A helix with a glycine on its exposed face poses a problem of fit: where a side chain would normally project, a binder must cover nearly bare backbone while accommodating the greasy and charged residues around it. That is the site offered here by a DUF1904 domain-containing protein from Clostridium, and the binder is a nanobody. All structures and binding outcomes below come from computation, and none has been measured in an experiment.

Target sequence: MPQIKIRGLKESEVCKISKDMVDELQTLLKCPREYFTIELIPTTLIKDGEVVAPYAFVEIGWFDRGQQTQDMVAGIVTKHVLETGHESVDIMFTAFKESSYYENGMHF

Starting nanobody: EVQLVESGGGLVQPGGSLRLSCAASGGTSNTIFMGWFRQAPGKEREFVAAIIIIVGIPAYADSVKGRFTISADNSKNTAYLQMNSLKPEDTAVYYCAKQETGRRRDWGQGTLVTVSS

The two are predicted to dock like this:
């Protein structure tokens, strides 16, 4: 259940990369395509009392599959975000606990 | 401390080619990113091309796909940017950038590329 939350990109940029990015992630993770969700989160960034330009930041919630797989996911996402012209991207992973994730009233 | 030295910039006619080099020295950690950015007069610095080292995949900005190729020679600690079919809009100062695990990105001094007839 990879849940991808994106900040600091435009809607047009996310739409442009989403298909190819999910294709590559699906090939790596070998899970059903419907497990992938992408959300664009509108963000206003504040620094020292002023509104500043946001930076590209991606949060990935998932059931952990080990450090090597995590590094490969981060690499794929980094490639696609940089190809939109952004100078950098930060990526943070949040691992789901099976006992804390519920679908239709039943946890995993 | 990582030091980056770019070379290979110059004046070239539209449709021409240039090859940029970035020699890296120093460093204490594994490289995770190595790439090229550019800044045209009056514009913000923008991404051009990179190698995402940990997964070994290249990335290219849309404006250069099919025309530019990034490569590296690990034995020489050097990255290259082959620039073909150059256009006037490719005119910029080209900066090499490298990032090691757990450290901020390091930048070179830049090399000027001018594409003009």
């Amino acid at each position: 259940m990879p849940q991808i939350k994106i900040r600091g990109l435009k809607e047009s940029e996310v739409c442009k990369i989403s298909k190819d990015m999910v294709d590559e992630l699906q090939t790596l993770l070998k899970c059903p395509r419907e497990y992938f969700t992408i959300e664009l989160i509108p963000t206003t960034l504040i620094k020292d009392g002023e509104v500043v330009a946001p930076y590209a930041f991606v949060e990935i919630g998932w059931f952990d599959r080990g450090q090597q797989t995590q590094d490969m996911v981060a690499g794929i996402v980094t490639k696609h975000v940089l190809e939109t012209g952004h100078e950098s991207v930060d990526i943070m992973f949040t691992a789901f606990k099976e006992s804390s994730y519920y679908e239709n009233g039943m946890h995993f | 401390e990582v030091q980056l030295v770019e070379s290979g910039g110059g004046l070239v006619q539209p449709g021409g080619s240039l090859r940029l080099s970035c020699a890296a020295s120093g460093g204490t950690s594994n490289t995770i990113f190595m790439g090229w950015f550019r800044q045209a007069p009056g514009k913000e610095r923008e991404f051009v091309a990179a190698i995402i080292i940990i997964v070994g995949i290249p990335a290219y900005a849309d404006s250069v796909k099919g025309r530019f190729t990034i490569s590296a020679d690990n034995s020489k600690n050097t990255a290259y940017l082959q620039m073909n079919s150059l256009k006037p809009e490719d005119t910029a100062v080209y900066y090499c950038a490298k990032q090691e695990t757990g450290r901020r990105r390091d930048w070179g001094q830049g090399t000027l590329v001018t594409v003009s007839s």

Residues are numbered sequentially along each chain, not by an antibody scheme. At the start, the nanobody's CDR2 lays Ile52, Ile54, Val55, Ile57 and Ala59 along the target helix running from Asp71 through Gly75 to Glu83. The binder's Phe33 and Phe47 meet target Leu82, while framework and CDR3 residues engage target Lys16, Glu83 and Glu87. Each mutant is made from the current lead, the best design so far, and compared with it.

How would you describe the impact of V55F on binding?

Prediction: Negative, most likely. The binder's Val55 rests against target Met72 and Gly75, and with phenylalanine there the complex has no reliable pose. The ring is hydrophobic too, but probably too large for a spot so close to the helix backbone.

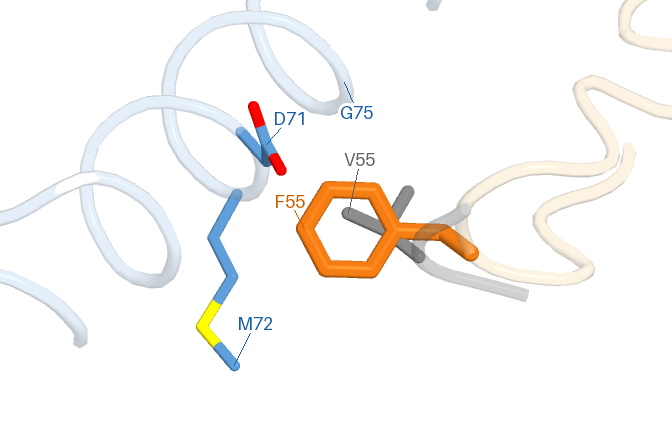
V55F beside target Asp71, Met72 and Gly75, with the old side chain in gray, the new one in orange and target residues in blue. Dashes in these pictures mark polar contacts in a single prediction; the text counts only contacts that most of the models share.

Would ordering A59R give me a better binder than I have now?

Prediction: No, a worse binder. Ala59, in CDR2, tucks its methyl group against target Lys79 and Glu83. Arginine could in principle pair with the glutamate, yet the mutant cannot be placed with confidence. Crowding is a plausible cause, perhaps with repulsion from the lysine.

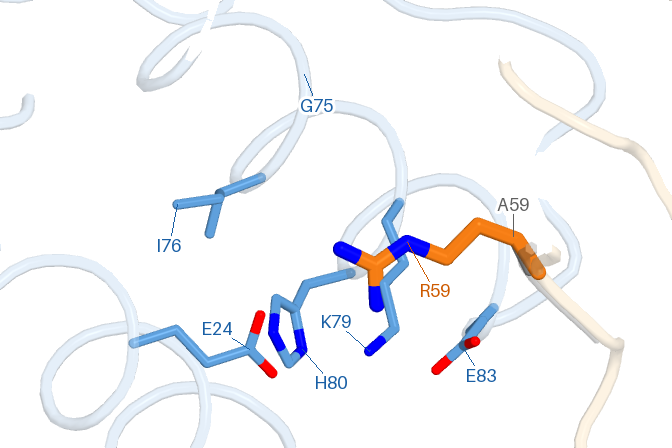
A59R laid onto the earlier design's pose, near target Ile76, Lys79, His80 and Glu83.

Could you let me know whether I53L is likely to hurt the interaction with the target?

Prediction: No, it should actually help. Neither isoleucine nor leucine at this CDR2 position keeps steady contact with the target. Nearby, however, binder Val55 gains target Asp71 and binder Ile57 gains target Gly75, while the framework's Phe47 loses target Glu83. The swap may work indirectly, by reseating the loop. I53L joins the current lead.

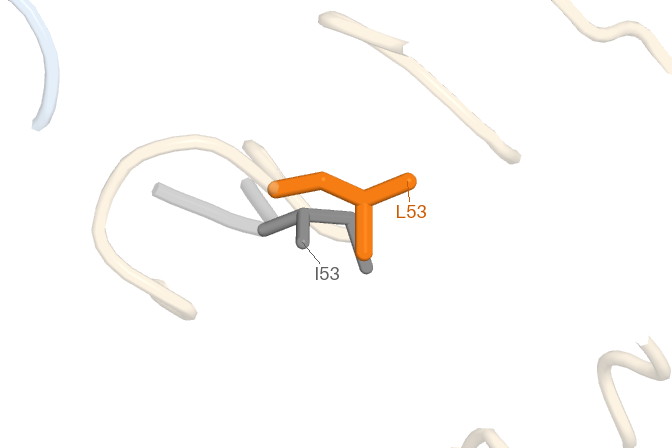
I53L, with no target residue close enough to be drawn.

Does the P58R mutant lose affinity for the target?

Prediction: No, it is expected to gain affinity. Proline and arginine at this CDR2 position alike only graze target Lys79 and Glu83. Binder Phe33 and Ile54 even lose their packing against target Leu82 and Asp71, respectively, so the contacts do not explain the gain. Removing proline's backbone constraint might matter. P58R is carried forward.

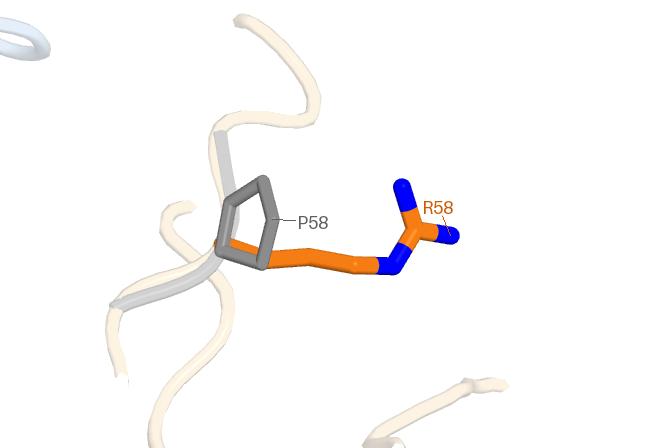
P58R, with no target residue near enough to show.

I'm tempted to drop I52D with I57V from the panel. Would that mean missing a better binder?

Prediction: No, drop it; modelled binding declines steeply. In the current lead, Ile52 lies against target Thr78 and Lys79, and Ile57 covers target Gly75, Ile76 and Lys79. The mutant has no dependable pose. Burying aspartate's charge could be costly, as could shortening the side chain at 57, but the two effects cannot be separated.

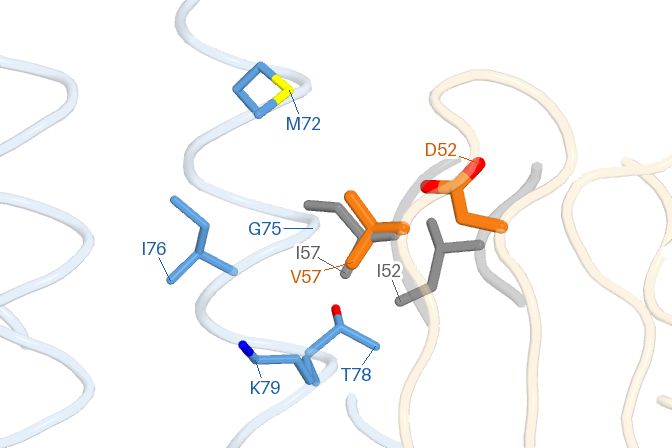
I52D and I57V laid onto the earlier design's pose, by target Gly75, Ile76, Thr78 and Lys79.

What impact would V55K together with I57H have on binding?

Prediction: Strongly negative, most likely. Binder Val55 now sits against target Asp71 and Met72, with Ile57 a turn further along the helix. Although lysine might seem a natural partner for the aspartate, no convincing complex emerges. Making both of these nonpolar side chains polar probably spoils the hydrophobic patch, though either swap could be mainly responsible.

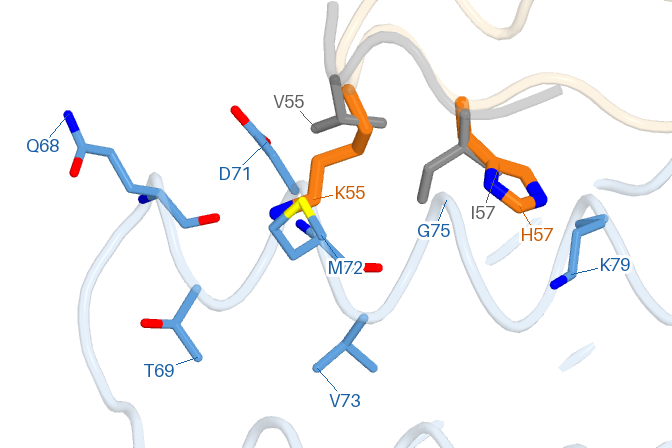
V55K and I57H laid onto the earlier design's pose, near target Asp71, Met72, Gly75 and Lys79.

If I order I52L, do I get a better binder than the current lead?

Prediction: No, an equivalent binder. Isoleucine at 52 contacts target Thr78 and Lys79, whereas leucine contacts Gly75 and Thr78. The framework's Arg45 also adds packing against target Glu87. Leucine has the same size and greasiness as isoleucine, so it seems to cover a slightly shifted patch equally well. The current lead keeps Ile52.

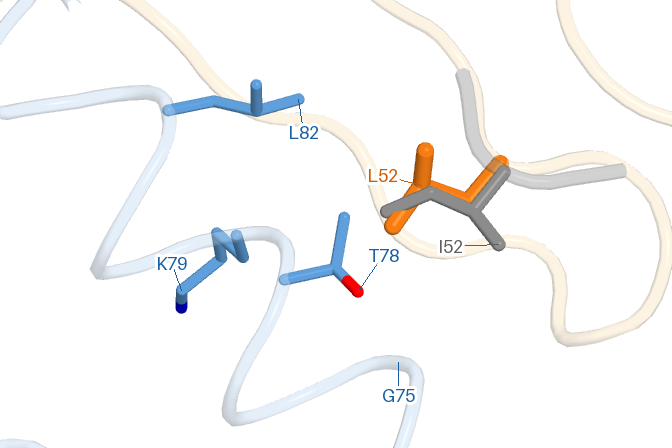
I52L beside target Gly75, Thr78, Lys79 and Leu82.

Is the combination of F33H, I57V and R105K likely to hurt the interaction?

Prediction: Yes, it likely hurts it badly. In CDR1, Phe33 only brushes target Leu82, and histidine makes no lasting contact. In CDR3, lysine preserves Arg105's hydrogen bond to the backbone of target Glu87. Valine at 57 still meets target Gly75 and Lys79 but no longer reaches Ile76. That lost hydrophobic contact is a reasonable suspect, although none of these swaps is tested alone.

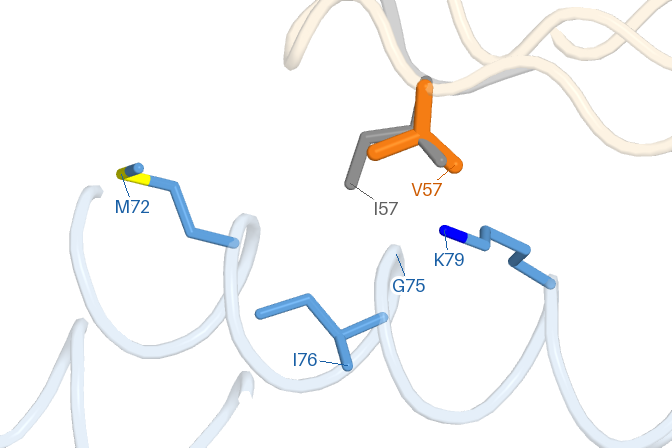
I57V near target Met72, Gly75, Ile76 and Lys79.

Does the mutant carrying I54T, V55L and I57Y lose affinity?

Prediction: Yes, much of the computed affinity is lost. Binder Ile54 is only at the fringe of target Asp71, but Val55 and Ile57 lie directly on the helix, from Asp71 to Lys79. With all three replaced, the pose becomes uncertain. Leucine and tyrosine may overfill the space around target Gly75, and a contribution from the threonine cannot be excluded.

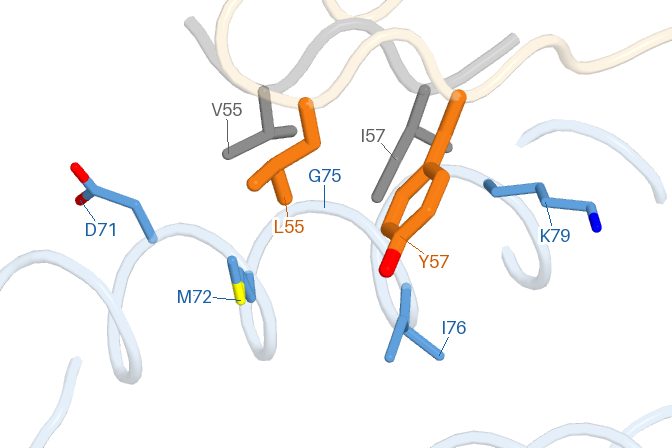
V55L and I57Y with target Asp71, Met72, Gly75, Ile76 and Lys79.

Suppose I leave T31I with I32Y off the panel. Would I miss a better binder?

Prediction: Yes, keep it; it is expected to bind better. These CDR1 positions have no stable contact with the target before or after, so the interface offers no direct explanation. The larger side chains might support the neighboring loops, and the credit belongs to the pair. Both swaps enter the current lead.

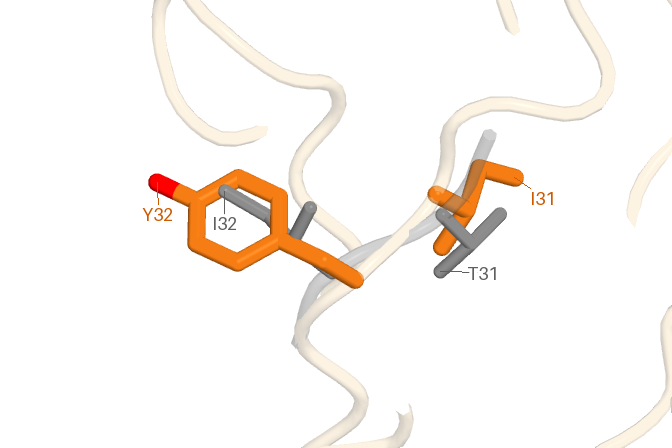
T31I and I32Y, with no target residue within drawing range.

How would you describe the effect of V55L plus R105W on binding?

Prediction: Very negative, most likely. Leucine retains Val55's contacts with target Asp71 and Met72, and tryptophan retains Arg105's hydrogen bond to the Glu87 backbone. Elsewhere, binder Phe33 picks up target Thr78, while binder Ile57 loses target Ile76. The longer leucine may nudge CDR2 out of place, or removing a positive charge near the glutamate may be costly. A similar set of contacts evidently need not mean similar predicted binding.

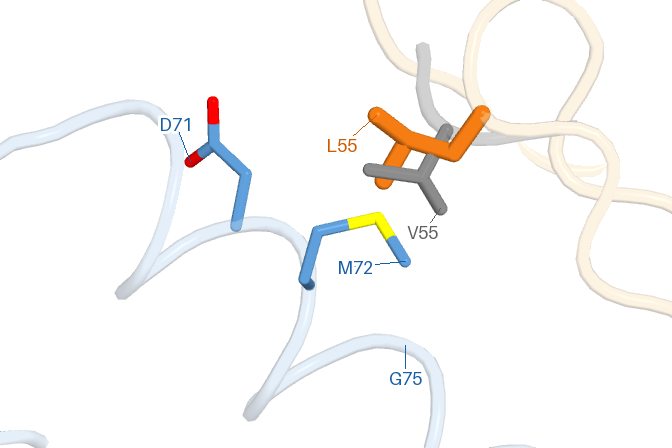
V55L beside target Asp71, Met72 and Gly75.

Would ordering I52V improve on the binder I have now?

Prediction: No, it gives a far worse binder. In the current lead, Ile52 spans target Gly75 and Thr78, but valine, one carbon shorter, reaches only Thr78. Since glycine has no side chain to meet it halfway, valine probably leaves a gap. Leucine's earlier tolerance suggests that reach matters here more than the branching pattern.

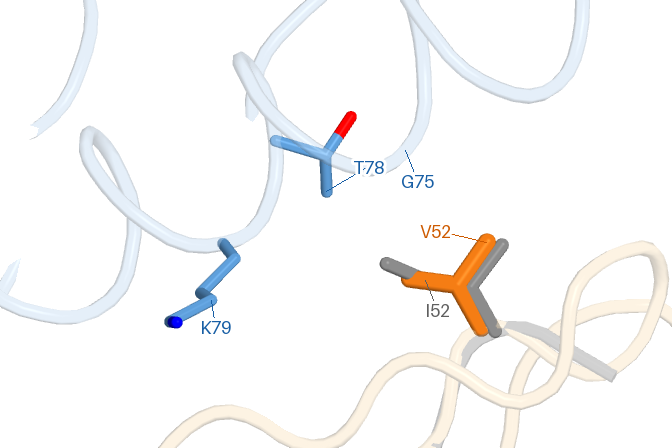
I52V beside target Gly75, Thr78 and Lys79.

Could you tell me whether T101R is likely to weaken the interaction?

Prediction: No, the interaction probably stays the same. This CDR3 position makes no consistent target contact as threonine or arginine, so the new charge has no evident partner. Binder Phe47 regains target Glu83 without a clear benefit, and the current lead is unchanged.

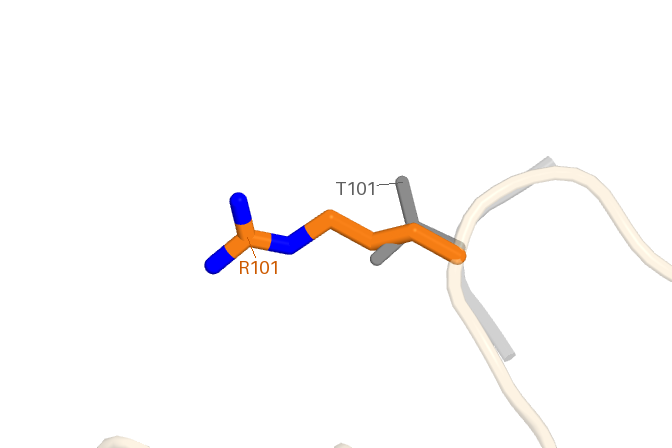
T101R, with no target residue close enough to appear.

Does the mutant with both T101R and R103S lose affinity?

Prediction: No, modelled affinity is about preserved. Position 103, like 101, has no steady hold on the target with either side chain. Moving a positive charge along this part of CDR3 appears to matter little, and this mutant is not adopted.

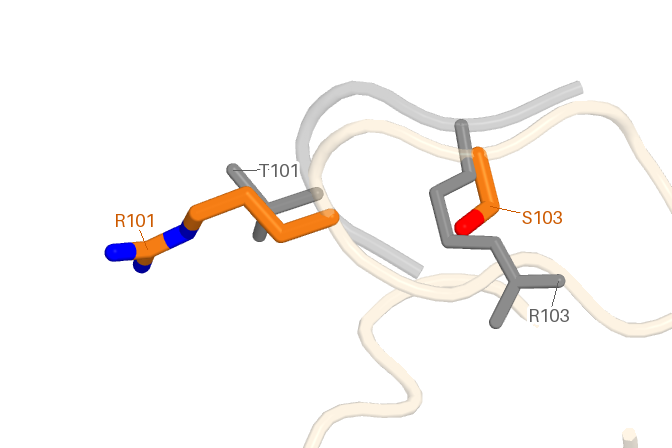
T101R and R103S, with no target residue near enough to draw.

I'm tempted to drop the mutant with I52L, T101R and R104G. Would that mean missing a better binder?

Prediction: Yes, keep it; computed binding improves. Leucine at 52 covers target Gly75 and Thr78 just as isoleucine does, and the CDR3 positions 101 and 104 make no steady contact before or after. I52L and T101R were each neutral in earlier comparisons, which raises the possibility that glycine helps CDR3 settle. But R104G is never tested alone, and the swaps may act together. All three are carried forward.

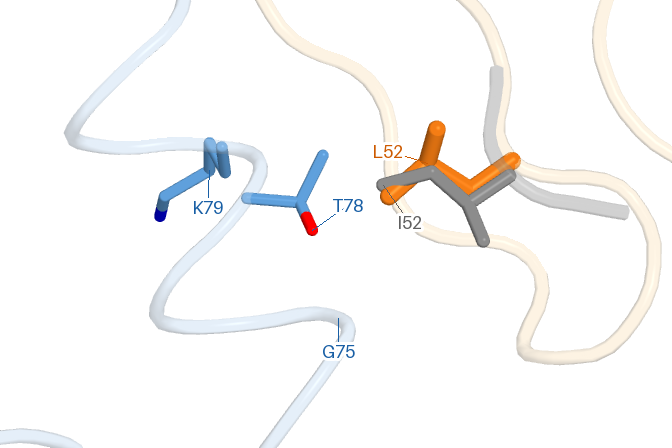
I52L against target Gly75, Thr78 and Lys79.

What would be the impact of A59Y on binding?

Prediction: Sharply negative, most likely. Replacing the small Ala59, which nestles against target Lys79 and Glu83, leaves no trustworthy pose. Tyrosine is uncharged yet fares poorly, as arginine did, so bulk is the simplest explanation for both. Alanine stays.

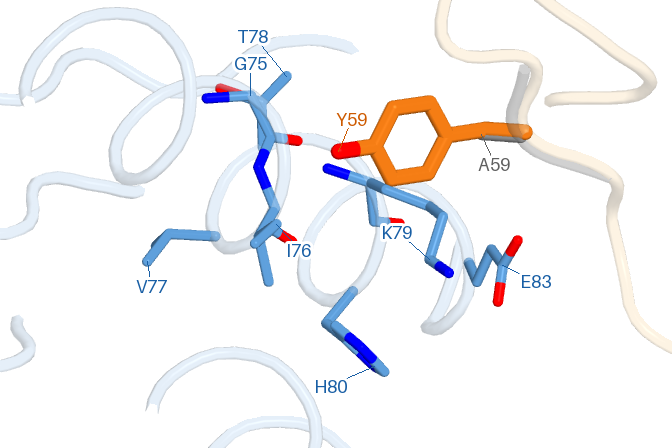
A59Y laid onto the earlier design's pose, near target Ile76, Lys79, His80 and Glu83.

The best design overall carries T31I, I32Y, I52L, I53L, P58R, T101R and R104G. It is predicted to bind far better than the starting nanobody, with a confidently modelled interface.

Final nanobody: EVQLVESGGGLVQPGGSLRLSCAASGGTSNIYFMGWFRQAPGKEREFVAAILLIVGIRAYADSVKGRFTISADNSKNTAYLQMNSLKPEDTAVYYCAKQERGRGRDWGQGTLVTVSS

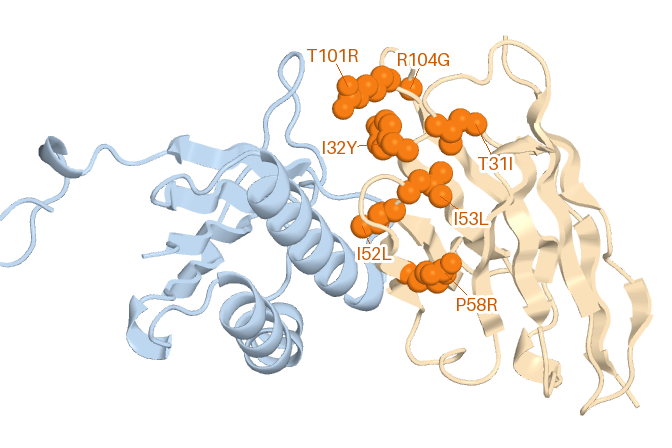
The whole final complex, with the target in pale blue, the binder in pale orange and side chains that differ from the start as orange spheres.

For this target, the predictions favor closely fitted nonpolar side chains from CDR2 along the helix. Binder position 52 suits leucine or isoleucine, long enough to reach target Gly75 and Thr78. Position 55 suits a compact valine against Asp71 and Met72, and position 59 a small alanine against Lys79 and Glu83. Isoleucine at 57 spans Gly75, Ile76 and Lys79, though its replacements were only tried alongside other swaps.

A largely unvaried rim surrounds this strip. Binder Phe47 lies on target Leu82, Glu83 and Gly85, and Asp62 forms a salt bridge with target Lys16. Target Glu83 takes a salt bridge from Lys65 and a hydrogen bond from the Tyr60 backbone. Target Glu87 is held by Phe37, a salt bridge from Arg45 and a hydrogen bond from Arg105 to its backbone.

The predictions argue against enlarging positions 55 or 59, shortening position 52, or bringing charge into the nonpolar strip, even where an opposite charge lies nearby. They favor preserving that fit and exploring loop positions with little or no direct contact, where every improved mutant had at least one swap.